Antibody substitutions against a viral KTSC domain-containing protein

The target, a viral KTSC domain-containing protein: MNKQEILNEFRKKQYFAFSFQKADGSVRYALGTNDNEYISKYWNPSKEGGYEEPEDVVRYFDVDANAWRSFRVDRFISMEPY

The starting antibody Fv, with heavy and light chains each numbered sequentially: VH: EVQLQQSGPELVQPGASVKISCKTSGYSSGISIIHWVKQSHGKSLEWIGGIIVKIDLPSYKQSFKDKATLTVDKSSSTAYMELNSLTSEDSAVYYCATIFTPYWGQGTLVTVSA VL: DILLTQSPAILSVSPGERVSFSCRASQSIGKYLHWFQQRINGSPRLLIEYTSHLMSGIPSRFSGSGSGTDFTLTINSVESEDIADYYCQQSNTLPYTFGSGTKLEIK

Predicted starting complex, target first:
Amino acid sequence: MNKQEILNEFRKKQYFAFSFQKADGSVRYALGTNDNEYISKYWNPSKEGGYEEPEDVVRYFDVDANAWRSFRVDRFISMEPY
Amino acid sequence: EVQLQQSGPELVQPGASVKISCKTSGYSSGISIIHWVKQSHGKSLEWIGGIIVKIDLPSYKQSFKDKATLTVDKSSSTAYMELNSLTSEDSAVYYCATIFTPYWGQGTLVTVSA
Amino acid sequence: DILLTQSPAILSVSPGERVSFSCRASQSIGKYLHWFQQRINGSPRLLIEYTSHLMSGIPSRFSGSGSGTDFTLTINSVESEDIADYYCQQSNTLPYTFGSGTKLEIK
């Protein structure tokens, strides 16, 4: 999947489960969210000013980390169809 | 190596309830969704619903909303499906499964006696 | 709900033959079509996800193709261990639905 396809699928859901390969070769199974009420408990939007997302990276709010995380598009493995 | 171990077979009376367990092992923090699937004898598979384990959020096929209840006990890594008001139409093998990492439990036979 | 129609209900072939399983969806499901194998007394086993992606550990004689509403699972040289029921499943739209299955028999 390319970056736009991944983003489109993530935006269809309030919570989305997926997997990607980390730099060390291991697989991360992640749960992300678009729920602003959940995100606001852990992150202040004013602190993100000036961030520019690289074209080959997808950024998501990780429910396990309670923080923004990212992965490389070319390391994306799959998304739960749920 | 991930394993989904289901509770044993159930022989029950019409009108009763049954609670099937699905214990996960060998999977550190990676199981996000447990799905439940019904297979009646000689028939295809039917998706009942799924539960997002980390936030205890179930979703159901409409026809199962009043039949099934999905829960999870995070401390024991065990998902549950309760089936209520059983009839002979509920006699089937029930599976728990993960889709991304395609592990299926061994199935739980539920037999509702006439 | 999206109906998946599998045909034929039974395939009977000799060892080494090429066989194809058909799955047709009642509306477009893009590439969100997956194939499962279920041997007698066994649990379903995912063979192919997203139309054509062969799962790790599945023999290369299995392949998948199609898009939209018409999908095919192919075994290019059937072996005796391939005796099983085969199901397609869509994940484009909730509720997820399965096809009625095709039984593979070896002569």
């Amino acid at each position: 999947m390319n970056k736009q396809e991944i983003l489109n699928e993530f935006r269809k859901k309030q919570y989305f489960a997926f997997s990607f390969q980390k730099a060390d070769g291991s697989v991360r199974y992640a749960l992300g969210t678009n729920d602003n009420e959940y995100i606001s408990k852990y992150w202040n939007p004013s602190k993100e000013g000036g961030y520019e997302e690289p074209e080959d990276v997808v950024r998501y709010f990780d429910v396990d980390a309670n923080a923004w995380r990212s992965f490389r598009v070319d390391r994306f493995i799959s998304m739960e169809p749920y | 190596e991930v394993q989904l171990q289901q509770s044993g077979p159930e022989l029950v009376q019409p009108g009763a309830s049954v609670k099937i367990s699905c214990k996960t092992s060998g999977y550190s923090s990676g199981i996000s969704i447990i799905h439940w699937v019904k297979q009646s004898h000689g028939k295809s598979l039917e998706w009942i619903g799924g539960i997002i384990v980390k936030i205890d959020l179930p979703s159901y096929k409409q026809s199962f909303k009043d039949k099934a209840t999905l829960t999870v006990d995070k401390s024991s890594s065990t998902a549950y499906m309760e089936l209520n008001s059983l009839t002979s139409e509920d006699s089937a093998v029930y599976y728990c499964a993960t889709i991304f990492t395609p592990y299926w439990g061994q199935g739980t036979l539920v037999t509702v006696s006439a | 709900d999206i109906l998946l129609t599998q045909s034929p209900a039974i395939l009977s072939v000799s060892p080494g033959e090429r066989v194809s399983f058909s799955c047709r969806a009642s509306q477009s499901i893009g590439k969100y079509l997956h194939w499962f194998q279920q041997r007698i007394n066994g649990s379903p086993r995912l063979l192919i996800e997203y139309t054509s992606h062969l799962m790790s550990g599945i023999p290369s004689r299995f392949s998948g193709s199609g898009s939209g509403t018409d999908f095919t699972l192919t075994i290019n040289s059937v072996e005796s261990e391939d005796i099983a029921d085969y199901y397609c499943q869509q994940s484009n739209t909730l509720p997820y639905t399965f096809g009625s299955g095709t039984k593979l028999e070896i002569k």

All structures and binding effects here are computed, and only experiments could confirm them.

1. The first round makes heavy S32T+I33Q+F100Y and light Y96G in the starting design, whose position on the target is too uncertain to assign contacts. The variant is predicted to bind more weakly, so the start remains the baseline. It has no reliable placement either, leaving the decline unexplained.

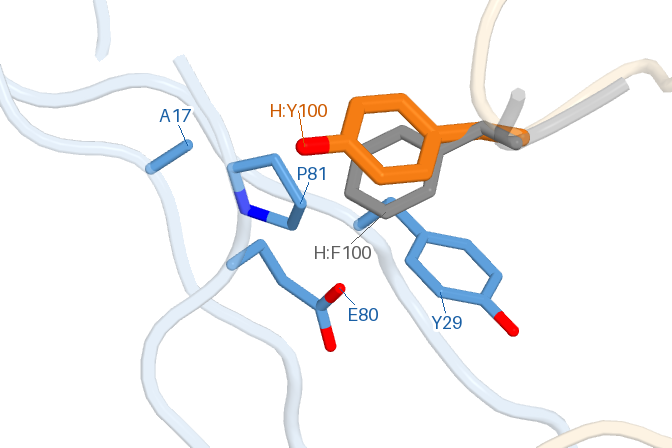
Heavy F100Y with target Ala17, Tyr29, Glu80 and Pro81, the old binder laid onto the new pose, with the old side chain gray, the new one orange and target residues blue. The close-ups each come from a single predicted structure, whose polar contacts are dashed; some don't hold up in repeat predictions, and the text doesn't count them.

2. Heavy Y27V+G50I+I55Y alters the binding loops CDR-H1 and CDR-H2, where the original contacts are likewise unknown. Predicted binding is weaker. The antibody still has no settled position from which to infer a cause.

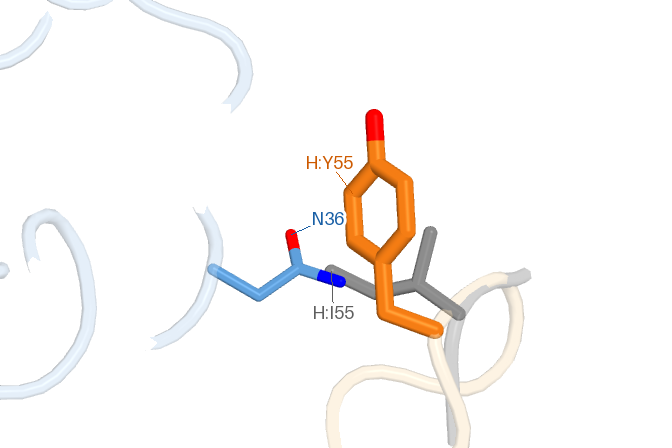
Heavy I55Y with target Asn36, the old binder laid onto the new pose.

3. Heavy H35Y+I52Y+F100V changes a residue in each heavy-chain loop, again without known contacts. This variant is also expected to bind more weakly, and its placement is too doubtful to show why.

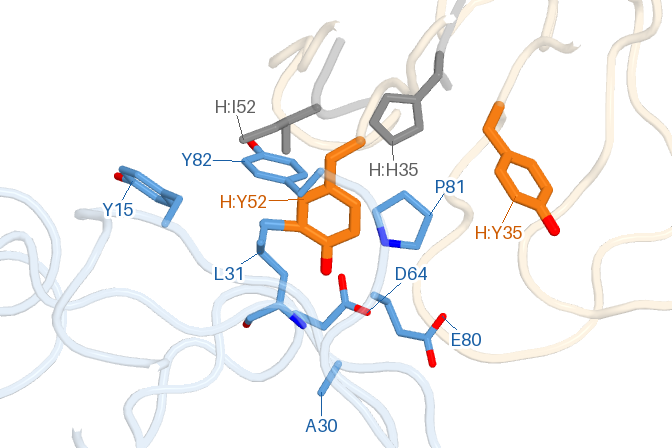
Heavy H35Y+I52Y with target Tyr15, Leu31, Glu80 and Tyr82.

4. Heavy T101F replaces a CDR-H3 threonine whose contacts are undetermined. The design is predicted to bind far more tightly and becomes the baseline. Heavy Phe101 makes no consistent contact with the target, so its benefit is probably indirect, perhaps through shaping the loop that carries heavy Ile99 and Phe100.

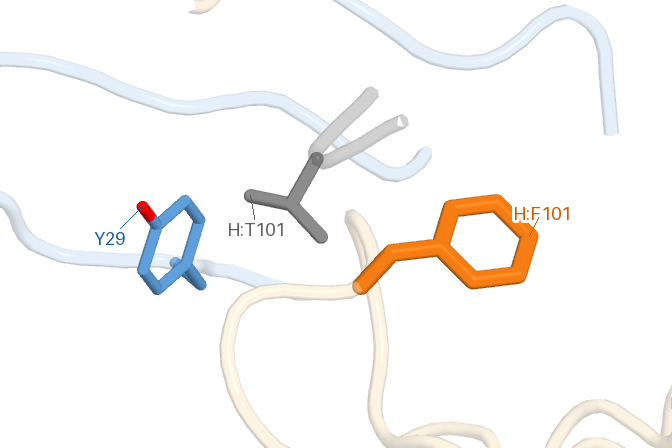
Heavy T101F with target Tyr29.

5. Light N92L+L94I+Y96D alters CDR-L3, where Asn92 grazes target Pro81 and Leu94 rests against it. Light Tyr96 lies against target Glu80 and Pro81 and hydrogen-bonds to Glu80. Predicted binding is essentially unchanged, and the baseline stays. Light Leu92 and Ile94 reproduce the old contacts, while Asp96 puts a negative charge beside target Glu80. That apparent repulsion is either tolerated or offset by the other substitutions.

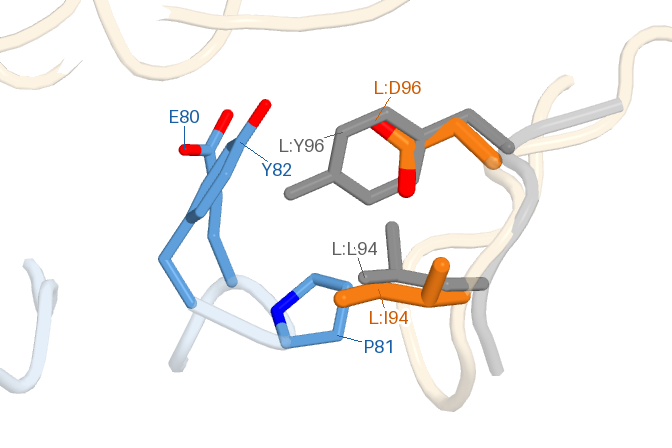
Light L94I+Y96D with target Glu80, Pro81 and Tyr82.

6. Heavy G50D accompanies light L94I+Y96W. The CDR-H2 glycine hydrogen-bonds through its backbone to target Tyr82, while the light residues cover target Glu80 and Pro81. The combination is predicted to bind far more weakly, and it loses any dependable placement. Larger side chains at heavy 50 and light 96 may crowd the end of the target chain.

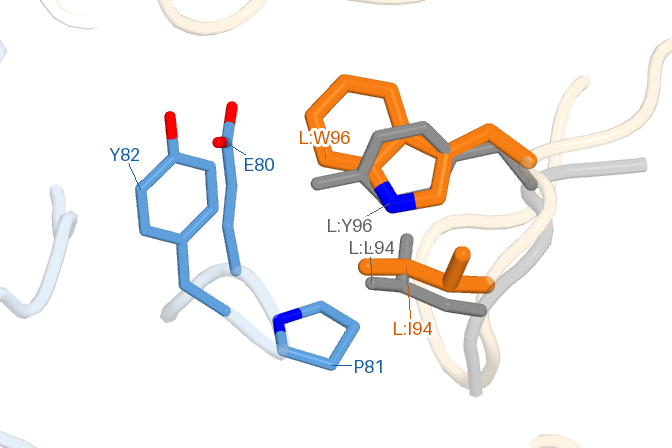
Light L94I+Y96W with target Glu80, Pro81 and Tyr82.

7. Heavy I99A shortens a CDR-H3 side chain that sits against target Ala17. Modelled binding weakens. Heavy Ala99 only brushes target Glu80, and heavy Phe100 loses contact with target Ser19. This isolated change suggests that isoleucine's nonpolar bulk both fills space over Ala17 and helps position its neighbor.

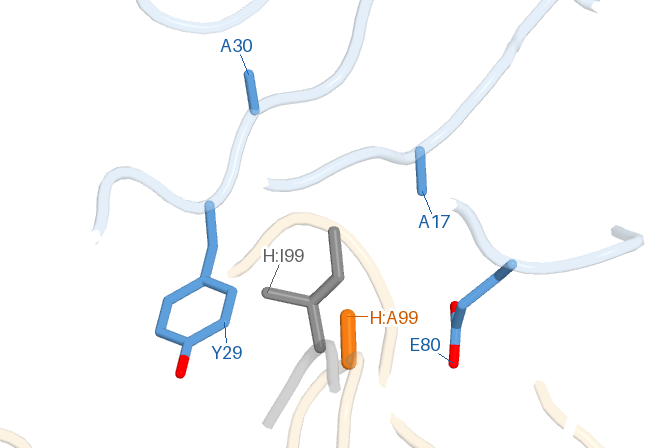
Heavy I99A with target Ala17, Tyr29, Ala30 and Glu80.

8. Heavy G30H+I33Y+K54H spans CDR-H1 and CDR-H2. Heavy Gly30 skims target Asp64, Ile33 meets target Tyr82, and Lys54 lies against target Val63 and hydrogen-bonds to its backbone. The prediction is much weaker binding, with no well-defined complex. A bulky ring at heavy 33 or loss of lysine's reach could contribute, but their effects cannot be separated.

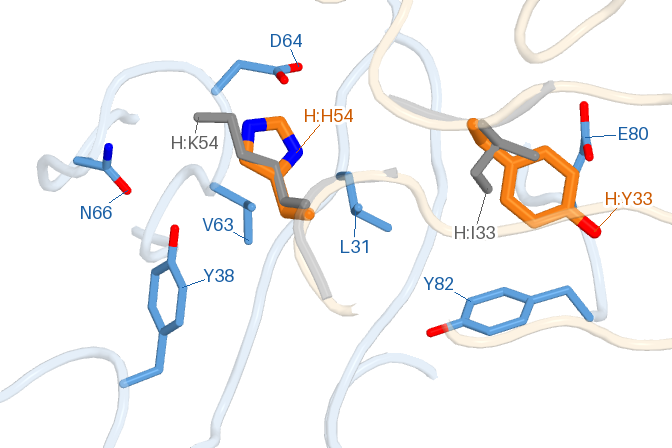
Heavy I33Y+K54H with target Leu31, Val63, Asp64 and Tyr82.

9. Heavy I52K+S59V+I99G replaces CDR-H2 Ile52, against target Tyr15 and Tyr82, Ser59, also against Tyr82, and CDR-H3 Ile99, over target Ala17. The variant is predicted to bind more weakly. Heavy Lys52 hydrogen-bonds to the backbones of both tyrosines, Val59 keeps its contact, and Lys54 trades its hydrogen bond for a salt bridge to target Asp64. Heavy Gly99, however, leaves Ala17. As in round 7, lost nonpolar packing may be the cost, here outweighing new polar contacts.

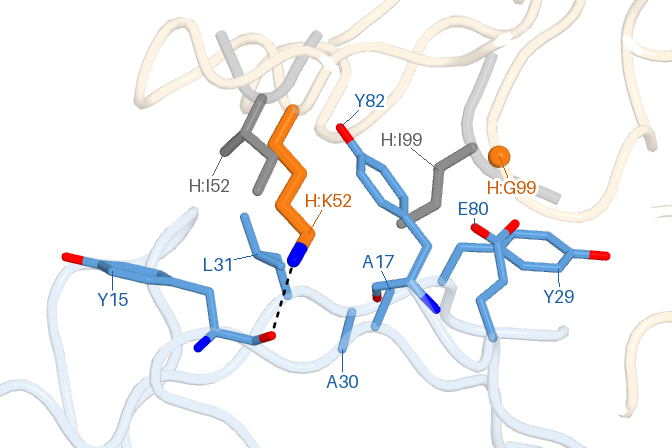
Heavy I52K+I99G with target Tyr15, Ala17, Tyr29, Glu80 and Tyr82.

10. Heavy I52P+F100W joins light Y96N. Heavy Phe100 nestles among target Ala17 to Ser19, Tyr29 and Ser78 to Glu80, its backbone hydrogen-bonded to Glu80. Heavy Ile52 touches target Tyr15 and Tyr82, and light Tyr96 touches target Glu80 and Pro81. Computed binding is far weaker, and the placement becomes uncertain. Proline may distort CDR-H2, or tryptophan may overfill its site.

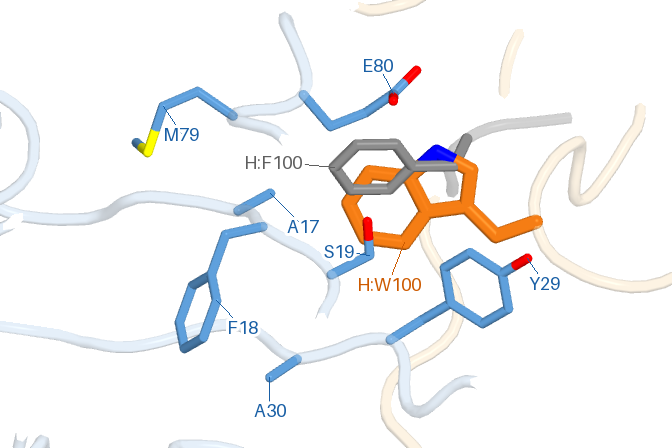
Heavy F100W with target Ala17, Phe18, Ser19, Tyr29, Met79 and Glu80.

11. Heavy G30L+L57K+P102I replaces Gly30, just within reach of target Asp64, CDR-H2 Leu57, which has no regular partner, and CDR-H3 Pro102, against target Tyr29. The design is predicted to bind more tightly, and all three substitutions enter the baseline. Heavy Leu30 and Ile102 both press on Tyr29, heavy Ser29 gains a hydrogen bond to its backbone, and heavy Lys57 grazes target Tyr82. Fuller nonpolar cover of Tyr29 plausibly outweighs a lost contact between heavy Phe100 and target Ser19.

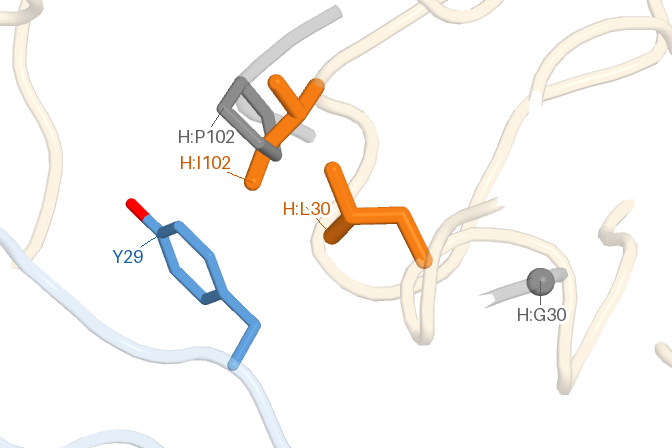
Heavy G30L+P102I with target Tyr29.

12. Heavy I33V+S59N comes with light Y32H. Both heavy residues contact target Tyr82, Ile33 also meets target Leu31, and CDR-L1 Tyr32 brushes target Ser78 and Met79. Binding is expected to be weaker. The new heavy residues keep those partners, but light His32 skims only Met79, and light Tyr96 loses target Tyr82. Looser packing is possible, though the contacts give no clear cause.

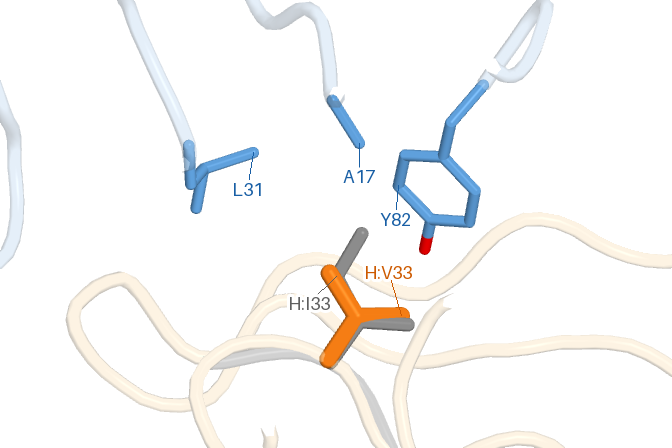
Heavy I33V with target Ala17, Leu31 and Tyr82.

13. Heavy F100M exchanges the ring lying against target Ala17, Phe18, Tyr29 and Glu80 for a flexible chain. The variant is predicted to bind more weakly. Heavy Met100 keeps the backbone hydrogen bond to Glu80 and reaches target Ser19 and Met79, but leaves Ala17. Elsewhere, contacts form with target Ile77 and Glu80, while heavy Trp47 and light Tyr96 lose target Tyr82. In these surroundings, phenylalanine appears to seat the antibody better.

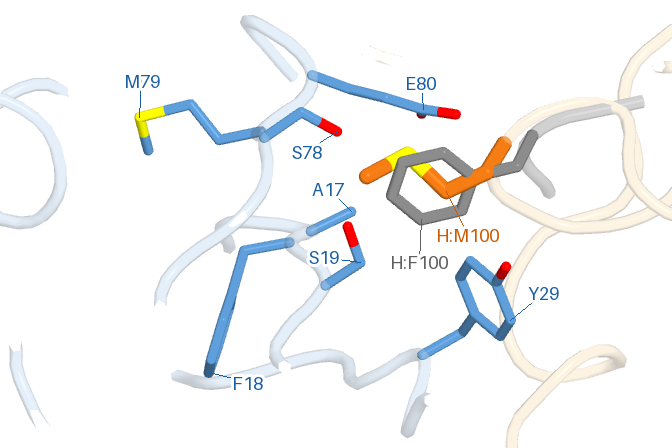
Heavy F100M with target Ala17, Phe18, Ser19, Tyr29, Met79 and Glu80.

14. Heavy S29K+G50M+I55L replaces Ser29, which bonds to the target Tyr29 backbone and touches Asp64, Gly50, bonded to target Tyr82, and Ile55, against target Tyr15 and Tyr38. Predicted binding is much weaker. Heavy Leu55 keeps its partners, but Lys29 approaches target Arg28 and Arg69. Heavy Met50 meets Tyr82 as heavy His35 and Trp47 lose it. Charge repulsion and crowding around Tyr82 are both plausible causes.

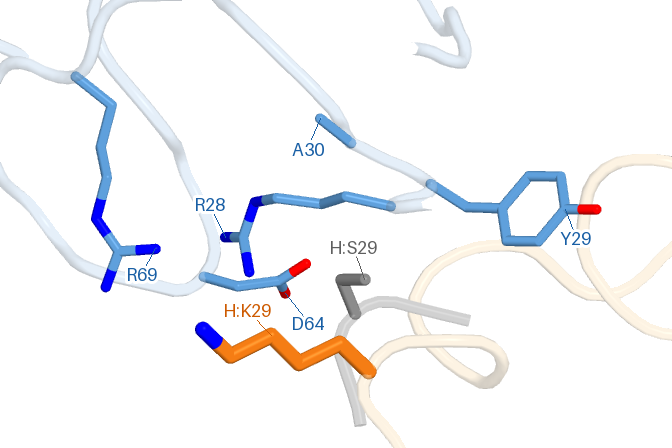
Heavy S29K with target Arg28, Tyr29, Asp64 and Arg69.

15. Heavy S28Y+P58E+F100L changes the central Phe100 along with Ser28 and Pro58, which only graze target Asp64 and Tyr82, respectively. The variant is modelled to bind far more weakly. Heavy Leu100 contacts just target Met79 and Glu80, without the backbone hydrogen bond. Heavy Tyr28 and Ile99 meet target Tyr29 as heavy Ser29 and Leu30 lose it. An underfilled central site and a displaced CDR-H1 may share the cost.

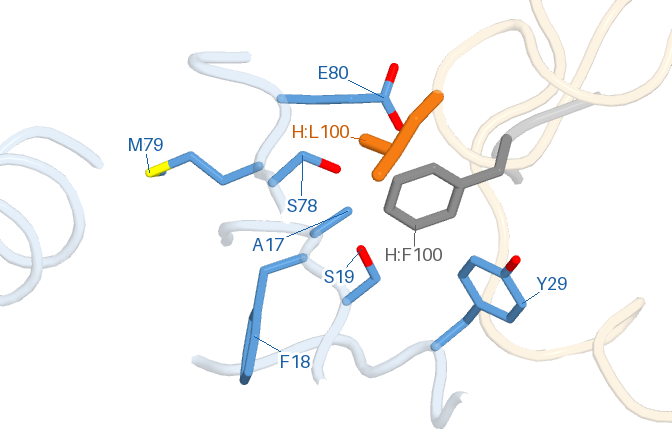
Heavy F100L with target Ala17, Phe18, Tyr29, Met79 and Glu80.

16. Heavy F100M is combined with light E49N+S91G+Y96R. Heavy Phe100 sits as in round 13. In the light chain, framework Glu49 touches and hydrogen-bonds to target Tyr29, Ser91 brushes target Met79 and Pro81, and Tyr96 bonds to target Glu80 while covering Pro81 and Tyr82. The design is predicted to bind more tightly and becomes the baseline. Heavy Met100 contacts target Ala17, Phe18 and Ser78 to Glu80. Light Asn49 hydrogen-bonds to Ser78, light Gly91 grazes Glu80 and Pro81, and light Arg96 forms a salt bridge with Glu80 and a hydrogen bond to the Pro81 backbone. Since F100M alone is unfavorable, the gain appears to require the light substitutions as a group. The salt bridge may help, though the neutral result in round 5 argues against charge alone.

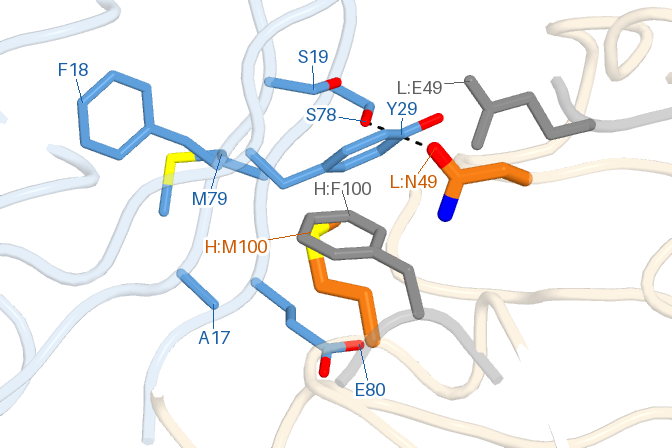
Heavy F100M and light E49N with target Ala17, Phe18, Tyr29, Ser78, Met79 and Glu80.

17. Heavy K54F+M100H accompanies light H34N. Heavy Lys54 touches target Val63 and bonds to the Asp64 backbone, heavy Met100 fills the central site, and light His34 hydrogen-bonds to target Glu80. The prediction is weaker binding. Light Asn34 keeps its bond, whereas heavy Phe54 contacts Val63 and Asp64 without one. Heavy His100 bonds to the target Phe18 backbone but loses Ser78 and Glu80. Either heavy substitution could account for the decline.

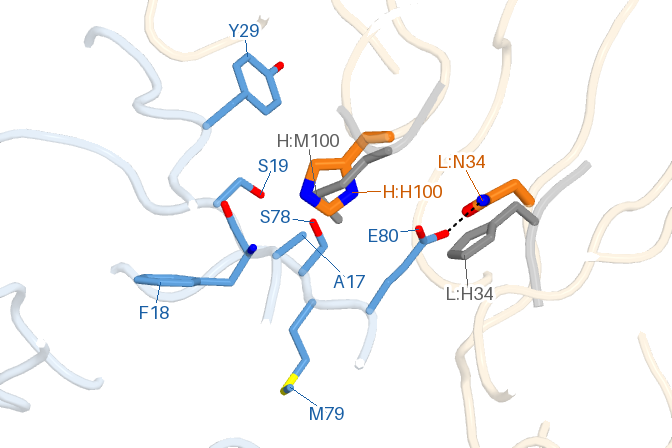
Heavy M100H and light H34N with target Ala17, Phe18, Ser78, Met79 and Glu80.

The best design is that of round 16, carrying heavy G30L+L57K+F100M+T101F+P102I and light E49N+S91G+Y96R. It has a confidently modelled interface and is predicted to bind far more tightly than the start.

Its sequence: VH: EVQLQQSGPELVQPGASVKISCKTSGYSSLISIIHWVKQSHGKSLEWIGGIIVKIDKPSYKQSFKDKATLTVDKSSSTAYMELNSLTSEDSAVYYCATIMFIYWGQGTLVTVSA VL: DILLTQSPAILSVSPGERVSFSCRASQSIGKYLHWFQQRINGSPRLLINYTSHLMSGIPSRFSGSGSGTDFTLTINSVESEDIADYYCQQGNTLPRTFGSGTKLEIK

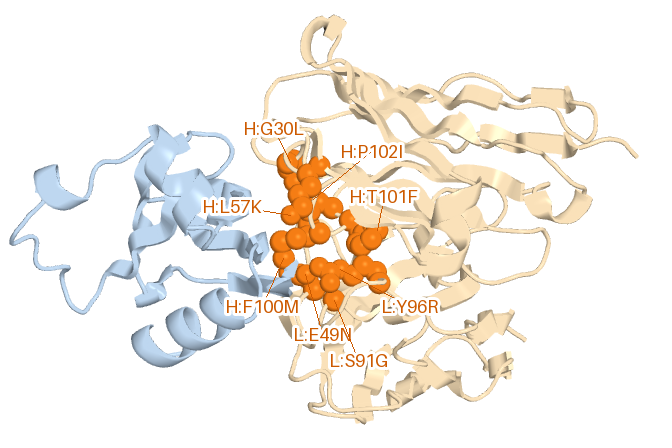
The whole final complex, with the target pale blue, the binder pale orange and side chains that differ from the start as orange spheres.

The predictions favor nonpolar cover of the target's strands: heavy Leu30 and Ile102 on target Tyr29, heavy Ile99 on target Ala17 and Leu31, and heavy Ile33, Ile52 and Ile55 across target Tyr15, Leu31 and Tyr82. Heavy 100 suits a hydrophobic side chain reaching from target Ala17 to Glu80, either phenylalanine or, with the accompanying light substitutions, methionine. Heavy Phe101 gives the clearest single gain despite lacking a stable target contact.

Around this core, the favored design matches polar partners: light Arg96 and His34 with target Glu80, light Asn49 with target Ser78, and heavy Ser29 and Lys54 with the target backbone. The predictions argue against shortening heavy 99. Less certainly, because these substitutions come in groups, they discourage positive charge at heavy 29, a side chain in place of heavy Gly50, and tryptophan, leucine or histidine at heavy 100.